Variants of a minibinder against SsrA-binding protein

The target is SsrA-binding protein from Maricaulis maris.

Target sequence: MSKPKSETAPVAVNRRARFDYEIEETFEAGLMLMGSEVKSLREGRANIAESYVSAEREGLWLINADIPPYGPANRFNHEPKRHRKLLLKAKEIARLTGASTQQGRTIVALRLYFNGRGLAKLQIGLATGKKTVDKRQTIKDREWNKQKSRLMKNYG

Starting binder sequence: SARMRLLQNWAIMALEILLKNPDDDFVFSFVLDEEDDPDDDNPSDMVIRVRRNRKTGTFEMEIRRVGGDSDELVWSRKVTKEEGEAIVAKFRQ

Predicted complex (target, then binder):
Amino acid sequence: MSKPKSETAPVAVNRRARFDYEIEETFEAGLMLMGSEVKSLREGRANIAESYVSAEREGLWLINADIPPYGPANRFNHEPKRHRKLLLKAKEIARLTGASTQQGRTIVALRLYFNGRGLAKLQIGLATGKKTVDKRQTIKDREWNKQKSRLMKNYG
Amino acid sequence: SARMRLLQNWAIMALEILLKNPDDDFVFSFVLDEEDDPDDDNPSDMVIRVRRNRKTGTFEMEIRRVGGDSDELVWSRKVTKEEGEAIVAKFRQ
């Protein structure tokens, strides 16, 4: 049985993910967050609509999630779209890493929220694209790289 | 154990983030405890926190088990900047 869900509204939701993908299984991940990022999340500021989860040799990473700079202060803040380490149980990491190498499968970010203890969590899903699984994944990777380059220019 | 090694490796990754960002005071993360019963309505979290202590010039890494009404320190380590940089360098080789 999963932990009780938070009663507070989520910080960010990827509303298109369930229309674009068939979600086979969901997981709850922790995020490795800087102090300034936690503060921005507390203000309800994050965008995961264009984000995805990459399985790397070092584990799972949340890519292209936007956590805006915190506050009016001129002090140091985080890079809004820095790659963020995801924390899961060891068996979940192995499951997702193994599954992500299979054709037509990807890992999508679904919901960013604070749980009942006030800890930031990301709901992620093991997913298969609808109707255009293989073609869509390849195009998404290329467009993501192009979009990332343009976004850095526009926000840089 | 393998579980504690994974959590400690994550603490070292958090330390690296903090060392690279001198104006930030902490990195925070957590994950469900693998030892909990999956049918438990209130399972524990393993909480990893790495903090900069500007008064002492040290970095404090902690792993805590947090459940219901309990909060247990499971592992901790305090290092200087130089010690932390050495730990991270070894971790990345």

All structures and effects on binding described here are a structure prediction model's presumably reasonable guesses, and none has been measured.

The first candidate carries P43M, in a binder loop where the backbone of P43 hydrogen-bonds to target R117. Predicted affinity is lower, and the starting design remains the incumbent. M43 keeps the hydrogen bond, but binder L6, A14 and F28 lose their packing against the target. The proline may matter because its ring restricts the shape of the loop.

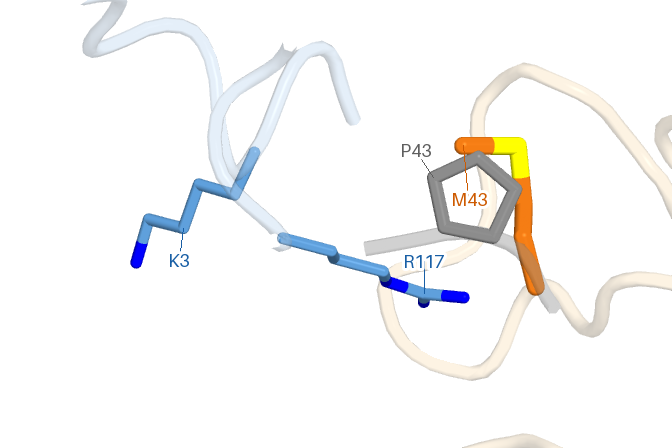
Binder edit P43M beside target K3 and R117, with the old side chain in gray, the new one in orange and target residues in blue. The close-ups each come from a single predicted structure, whose polar contacts are dashed; the text counts only contacts that most of the models share.

W10V replaces a tryptophan on the binder's first helix that rests against target M32, L87 and I93. Predicted affinity is far lower. The binder can no longer be placed reliably on the target, so no contacts can be assigned to V10. Valine is probably too small to cover the hydrophobic surface that the indole ring spans.

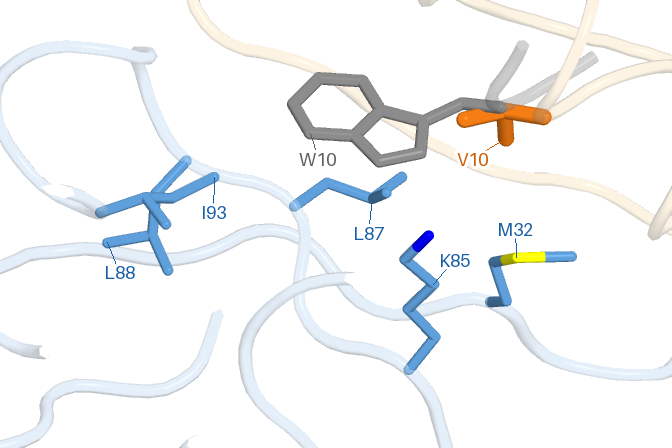
Binder edit W10V with target M32, K85, L87, L88 and I93.

P38W/P43Y exchanges two binder loop prolines: P38, which grazes target M1, and P43, with its backbone bond to target R117. The pair has much lower predicted affinity than the incumbent. W38 finds no lasting partner, while Y43 keeps the backbone bond and adds packing and another hydrogen bond to R117. Binder F28 and F30 lose packing along target L119 to K121. Altered loop geometry may outweigh the gains, although the two edits cannot be judged separately.

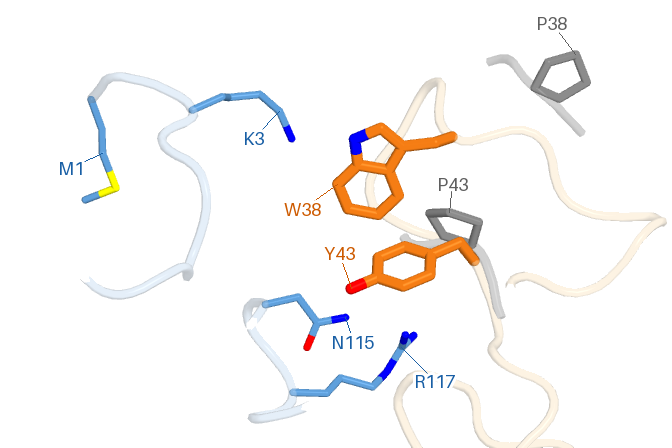
Binder edits P38W/P43Y with target M1, K3, N115 and R117.

P38S changes only the proline that lightly touches target M1. This candidate is lower in predicted affinity. S38 has no stable contact with the target, and elsewhere binder F30 gains a backbone hydrogen bond to target G30 while losing its packing on target K121. The contacts at position 38 do not explain the result, which may reflect a role for proline in shaping the loop.

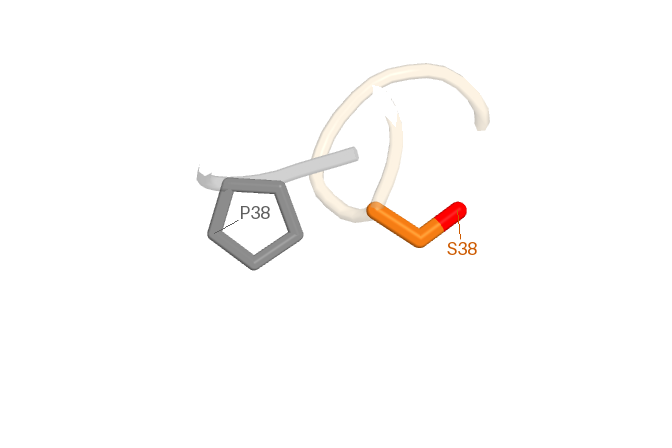
Binder edit P38S, with the old binder laid onto the new pose.

In the binder's first strand, V31P replaces a valine lying against target L87 and L88. Predicted affinity is about the same, and the edit is not kept. P31 contacts only L87 and the binder shifts, so that its M13 and E16 reach target Y155 while its W10 leaves target I93. These gains and losses may roughly cancel.

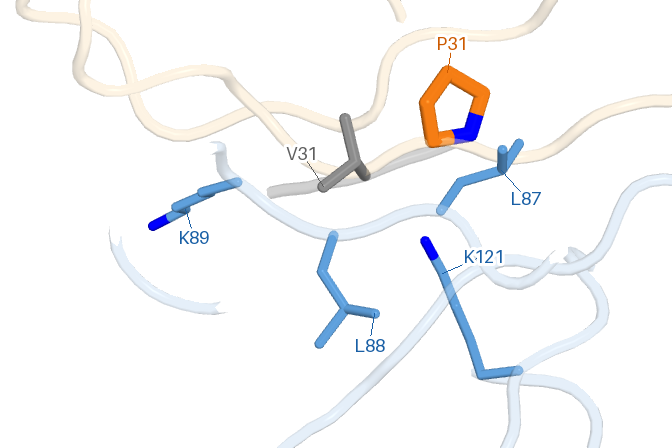
Binder edit V31P with target L87, L88, K89 and K121.

V27M alters the same strand where valine contacts target M34. The result is lower predicted affinity. In a shifted pose, M27 forms a backbone hydrogen bond with target G35 but lacks the packing on M34, and binder L6, W10 and A14 also lose contacts. A short, branched side chain, which favors strands, seems to fit here better than a long, flexible one.

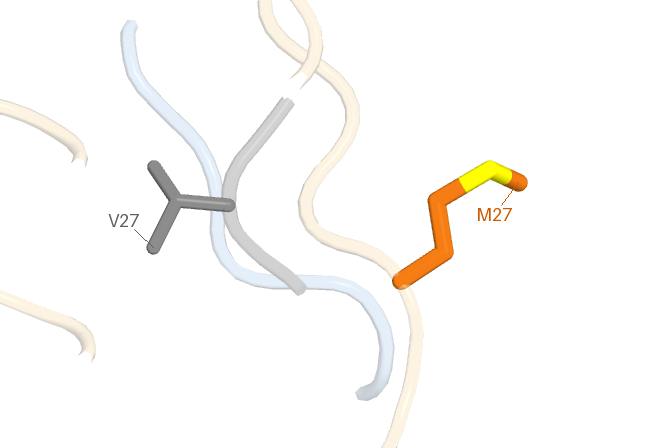
Binder edit V27M, with the old binder superposed on the new pose.

D24E lengthens an acidic loop residue that touches target M34 and hydrogen-bonds to the backbone of target G35 and S36 and to the S36 side chain. Predicted affinity is higher, and this candidate becomes the incumbent. E24 makes the same contacts, so they alone do not account for the gain. Target G35 and S36 begin a helix, where exposed backbone amides suit a carboxylate, and the longer side chain may reach them with less strain.

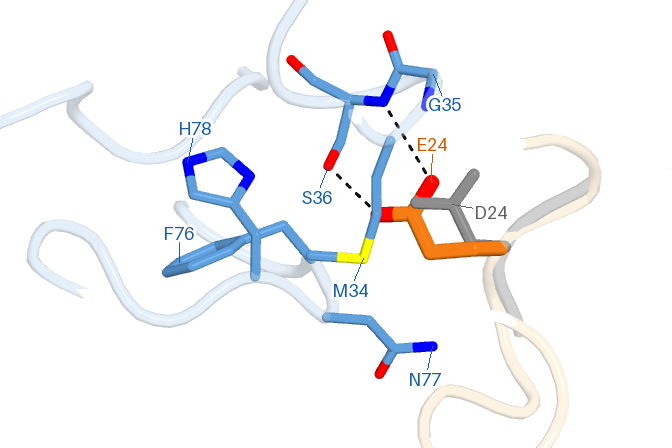
Binder edit D24E with target M34, G35, S36, F76, N77 and H78.

On the D24E background, S29W replaces a strand serine that hydrogen-bonds to the backbone of target L31 and sits against target M32 and L87. Predicted affinity is sharply lower. No dependable bound pose emerges for this candidate. Tryptophan removes the hydroxyl and is probably too bulky for a position so close to the target's backbone.

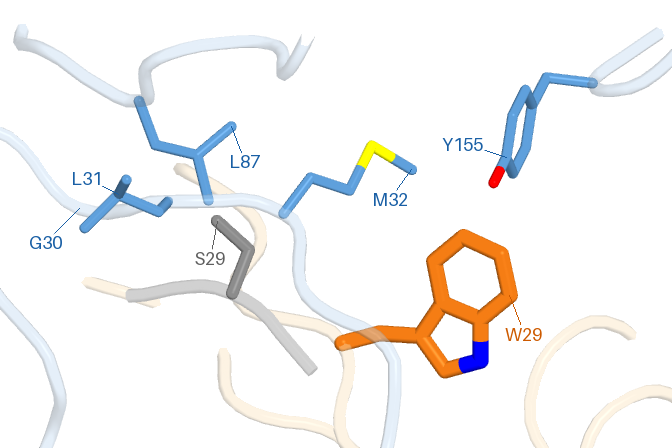
Binder edit S29W with target G30, L31, M32, L87 and Y155.

F28Q/G68D combines a strand edit with a loop edit. In the incumbent, F28 pairs through its backbone with target L33, and G68 only brushes target R117. Together the edits give higher predicted affinity, making D24E/F28Q/G68D the incumbent. Q28 preserves the backbone pairing, D68 forms a salt bridge with R117, and binder N42 gains a hydrogen bond to the same arginine. The new charge pair is a plausible cause, but neither edit is tested alone.

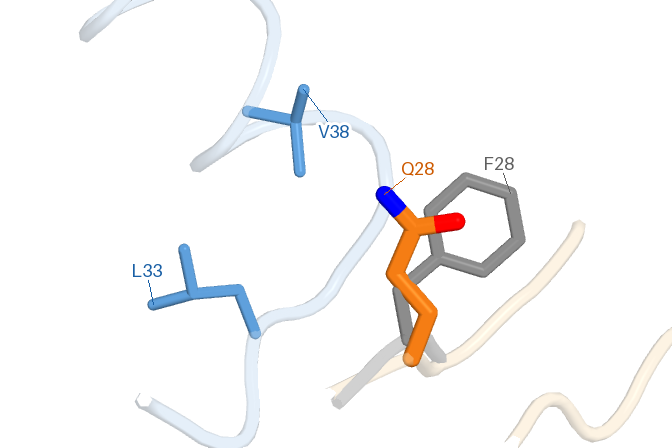
Binder edit F28Q with target L33 and V38.

A14Y places a tyrosine on the first helix, where alanine contacts target M32. Predicted affinity is far lower than the incumbent's. Y14 still touches M32, but binder W10 and M13 both lose that residue, and M13 also leaves target W61. The large ring appears to crowd its neighbors off the hydrophobic surface they share.

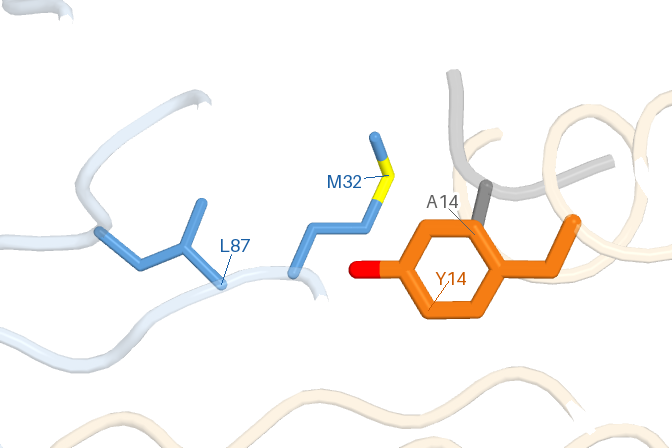
Binder edit A14Y with target M32 and L87.

F30L/P43D changes a strand phenylalanine that lies on target L119 and the proline whose backbone binds target R117. For this pair, predicted affinity is lower. L30 contacts target L119 and K121, whereas D43 leaves R117 for S2 and K3 at the target's N terminus. Binder V31 loses target L88, and binder E34 loses its hydrogen bond to target A90. A rearranged loop would agree with the other replacements of P43, though F30L may also contribute.

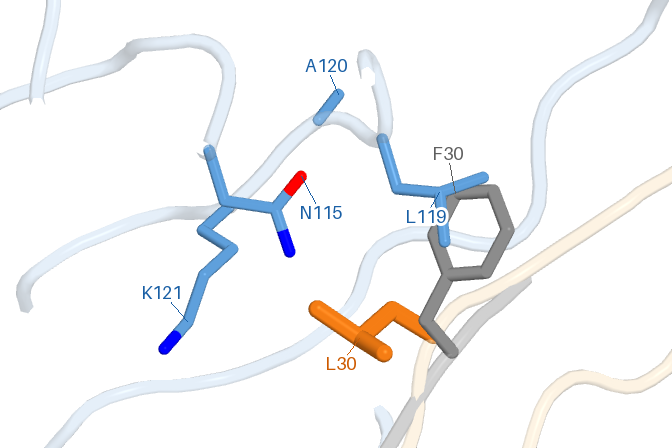
Binder edit F30L with target N115, L119, A120 and K121.

R92N, in the binder's second helix, replaces an arginine that forms a salt bridge with target E58. Predicted affinity is essentially unchanged, and the incumbent stands. N92 instead lies against target N154 and hydrogen-bonds to it through the binder backbone. The original salt bridge seems either to contribute little or to be offset by the new contacts.

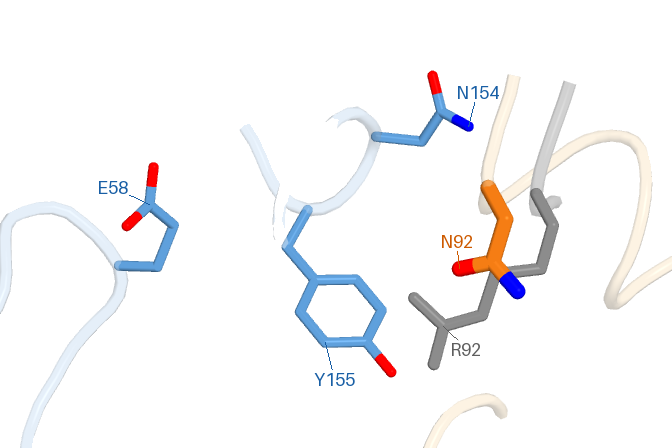
Binder edit R92N with target E58, N154 and Y155.

I17L/F91Y makes an edit in each of the two helices. I17 touches target M32 and M34, while F91 has no persistent target contact. The candidate roughly matches the incumbent in predicted affinity and is not carried forward. L17 keeps M34 and trades M32 for target R82, and Y91 still has no steady partner. Leucine may be an adequate hydrophobic substitute, even though binder W10 also loses target M32 in this pose.

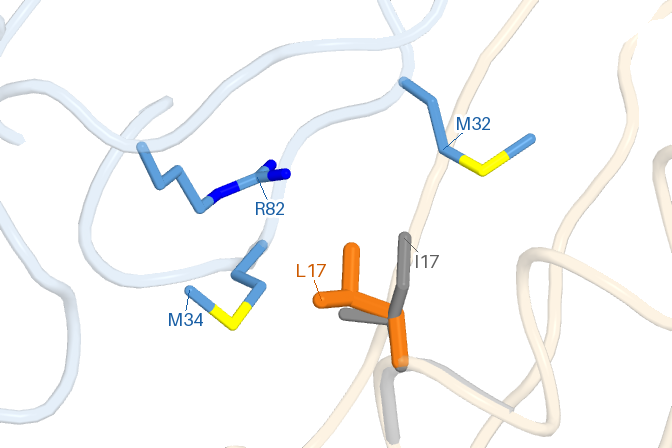
Binder edit I17L with target M32, M34 and R82.

D23F/D45Q removes two negative charges from the binder. Loop residue D23 makes marginal contact with target F76. D45, on the second strand, forms salt bridges with target R117 and K121, touches target L119 and lies near the like charge of target E28. Predicted affinity comes out lower. F23 packs against F76 and Q45 against R117, but the salt bridges from position 45 disappear, as do contacts of binder L32 and E34 around target K89 and A90. The lost charge at 45 is a likely contributor, although its effect is not isolated.

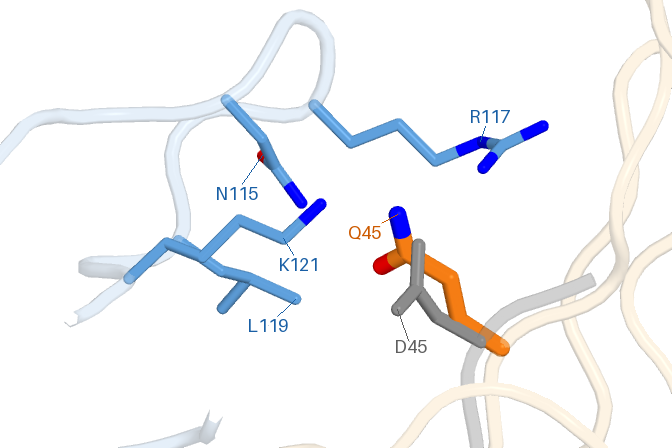
Binder edit D45Q with target N115, R117, L119 and K121.

W10M substitutes methionine for the tryptophan that spans target M32, L87 and I93. It yields lower predicted affinity. M10 retains only L87, and binder A14 and V27 lose target M32. As with valine, a smaller hydrophobic side chain seems unable to replace the broad ring, though methionine's greater reach may explain the milder loss.

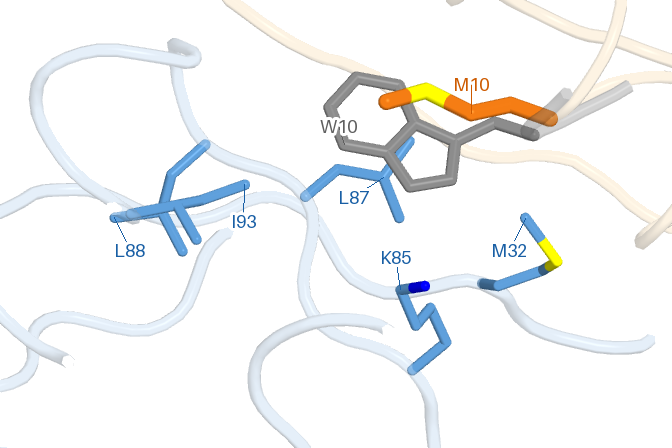
Binder edit W10M with target M32, K85, L87, L88 and I93.

D45E extends the aspartate that bridges target R117 and K121, contacts target L119 and sits close to target E28. Predicted affinity is higher, and the edit joins the incumbent. E45 keeps the salt bridges and the packing but no longer lies close to E28, while the backbone of binder F30 gains a hydrogen bond to K121. Binder N42 loses its bond to R117. The extra length probably lets the carboxylate serve the basic residues with less repulsion, and unlike glutamine it preserves the charge.

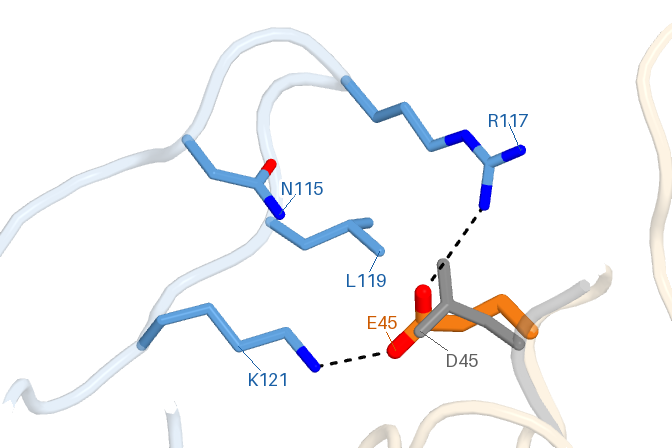
Binder edit D45E with target N115, R117, L119 and K121.

The best design overall is D24E/F28Q/D45E/G68D, with far higher predicted affinity than the starting binder.

Final binder sequence: SARMRLLQNWAIMALEILLKNPDEDFVQSFVLDEEDDPDDDNPSEMVIRVRRNRKTGTFEMEIRRVGDDSDELVWSRKVTKEEGEAIVAKFRQ

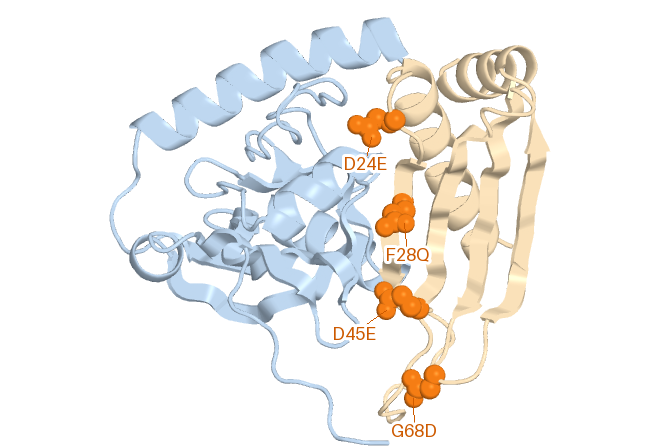
The whole final complex, with the target in pale blue, the binder in pale orange and the side chains that differ from the start as orange spheres.

Against this target, the predictions favor a binder that covers the hydrophobic surface around target M32, M34, W61, L87 and I93 with a helix and an adjacent strand. On the binder helix, they favor tryptophan at 10, a small residue at 14, and hydrophobic neighbors such as M13 and isoleucine or leucine at 17. The binder strand pairs with target G35 and L33 through the backbone at 26 and 28, and position 28 need not be aromatic. Compact side chains are preferred at 27 and 29, where valine supplies packing and serine a hydrogen bond. Binder F30, V31, L32 and E34 extend the interface to target L119 and to target L87 through A90.

Around this core, the predictions favor acidic binder residues with enough reach: glutamate at 24 for the helix start at target G35 and S36, and glutamate at 45 for target R117 and K121, clear of target E28. Aspartate at 68, assessed only together with F28Q, also pairs with R117. The predictions disfavor shrinking binder W10, adding bulk at 14, 27 or 29, replacing the loop prolines at 38 and 43 and, less certainly, neutralizing position 45.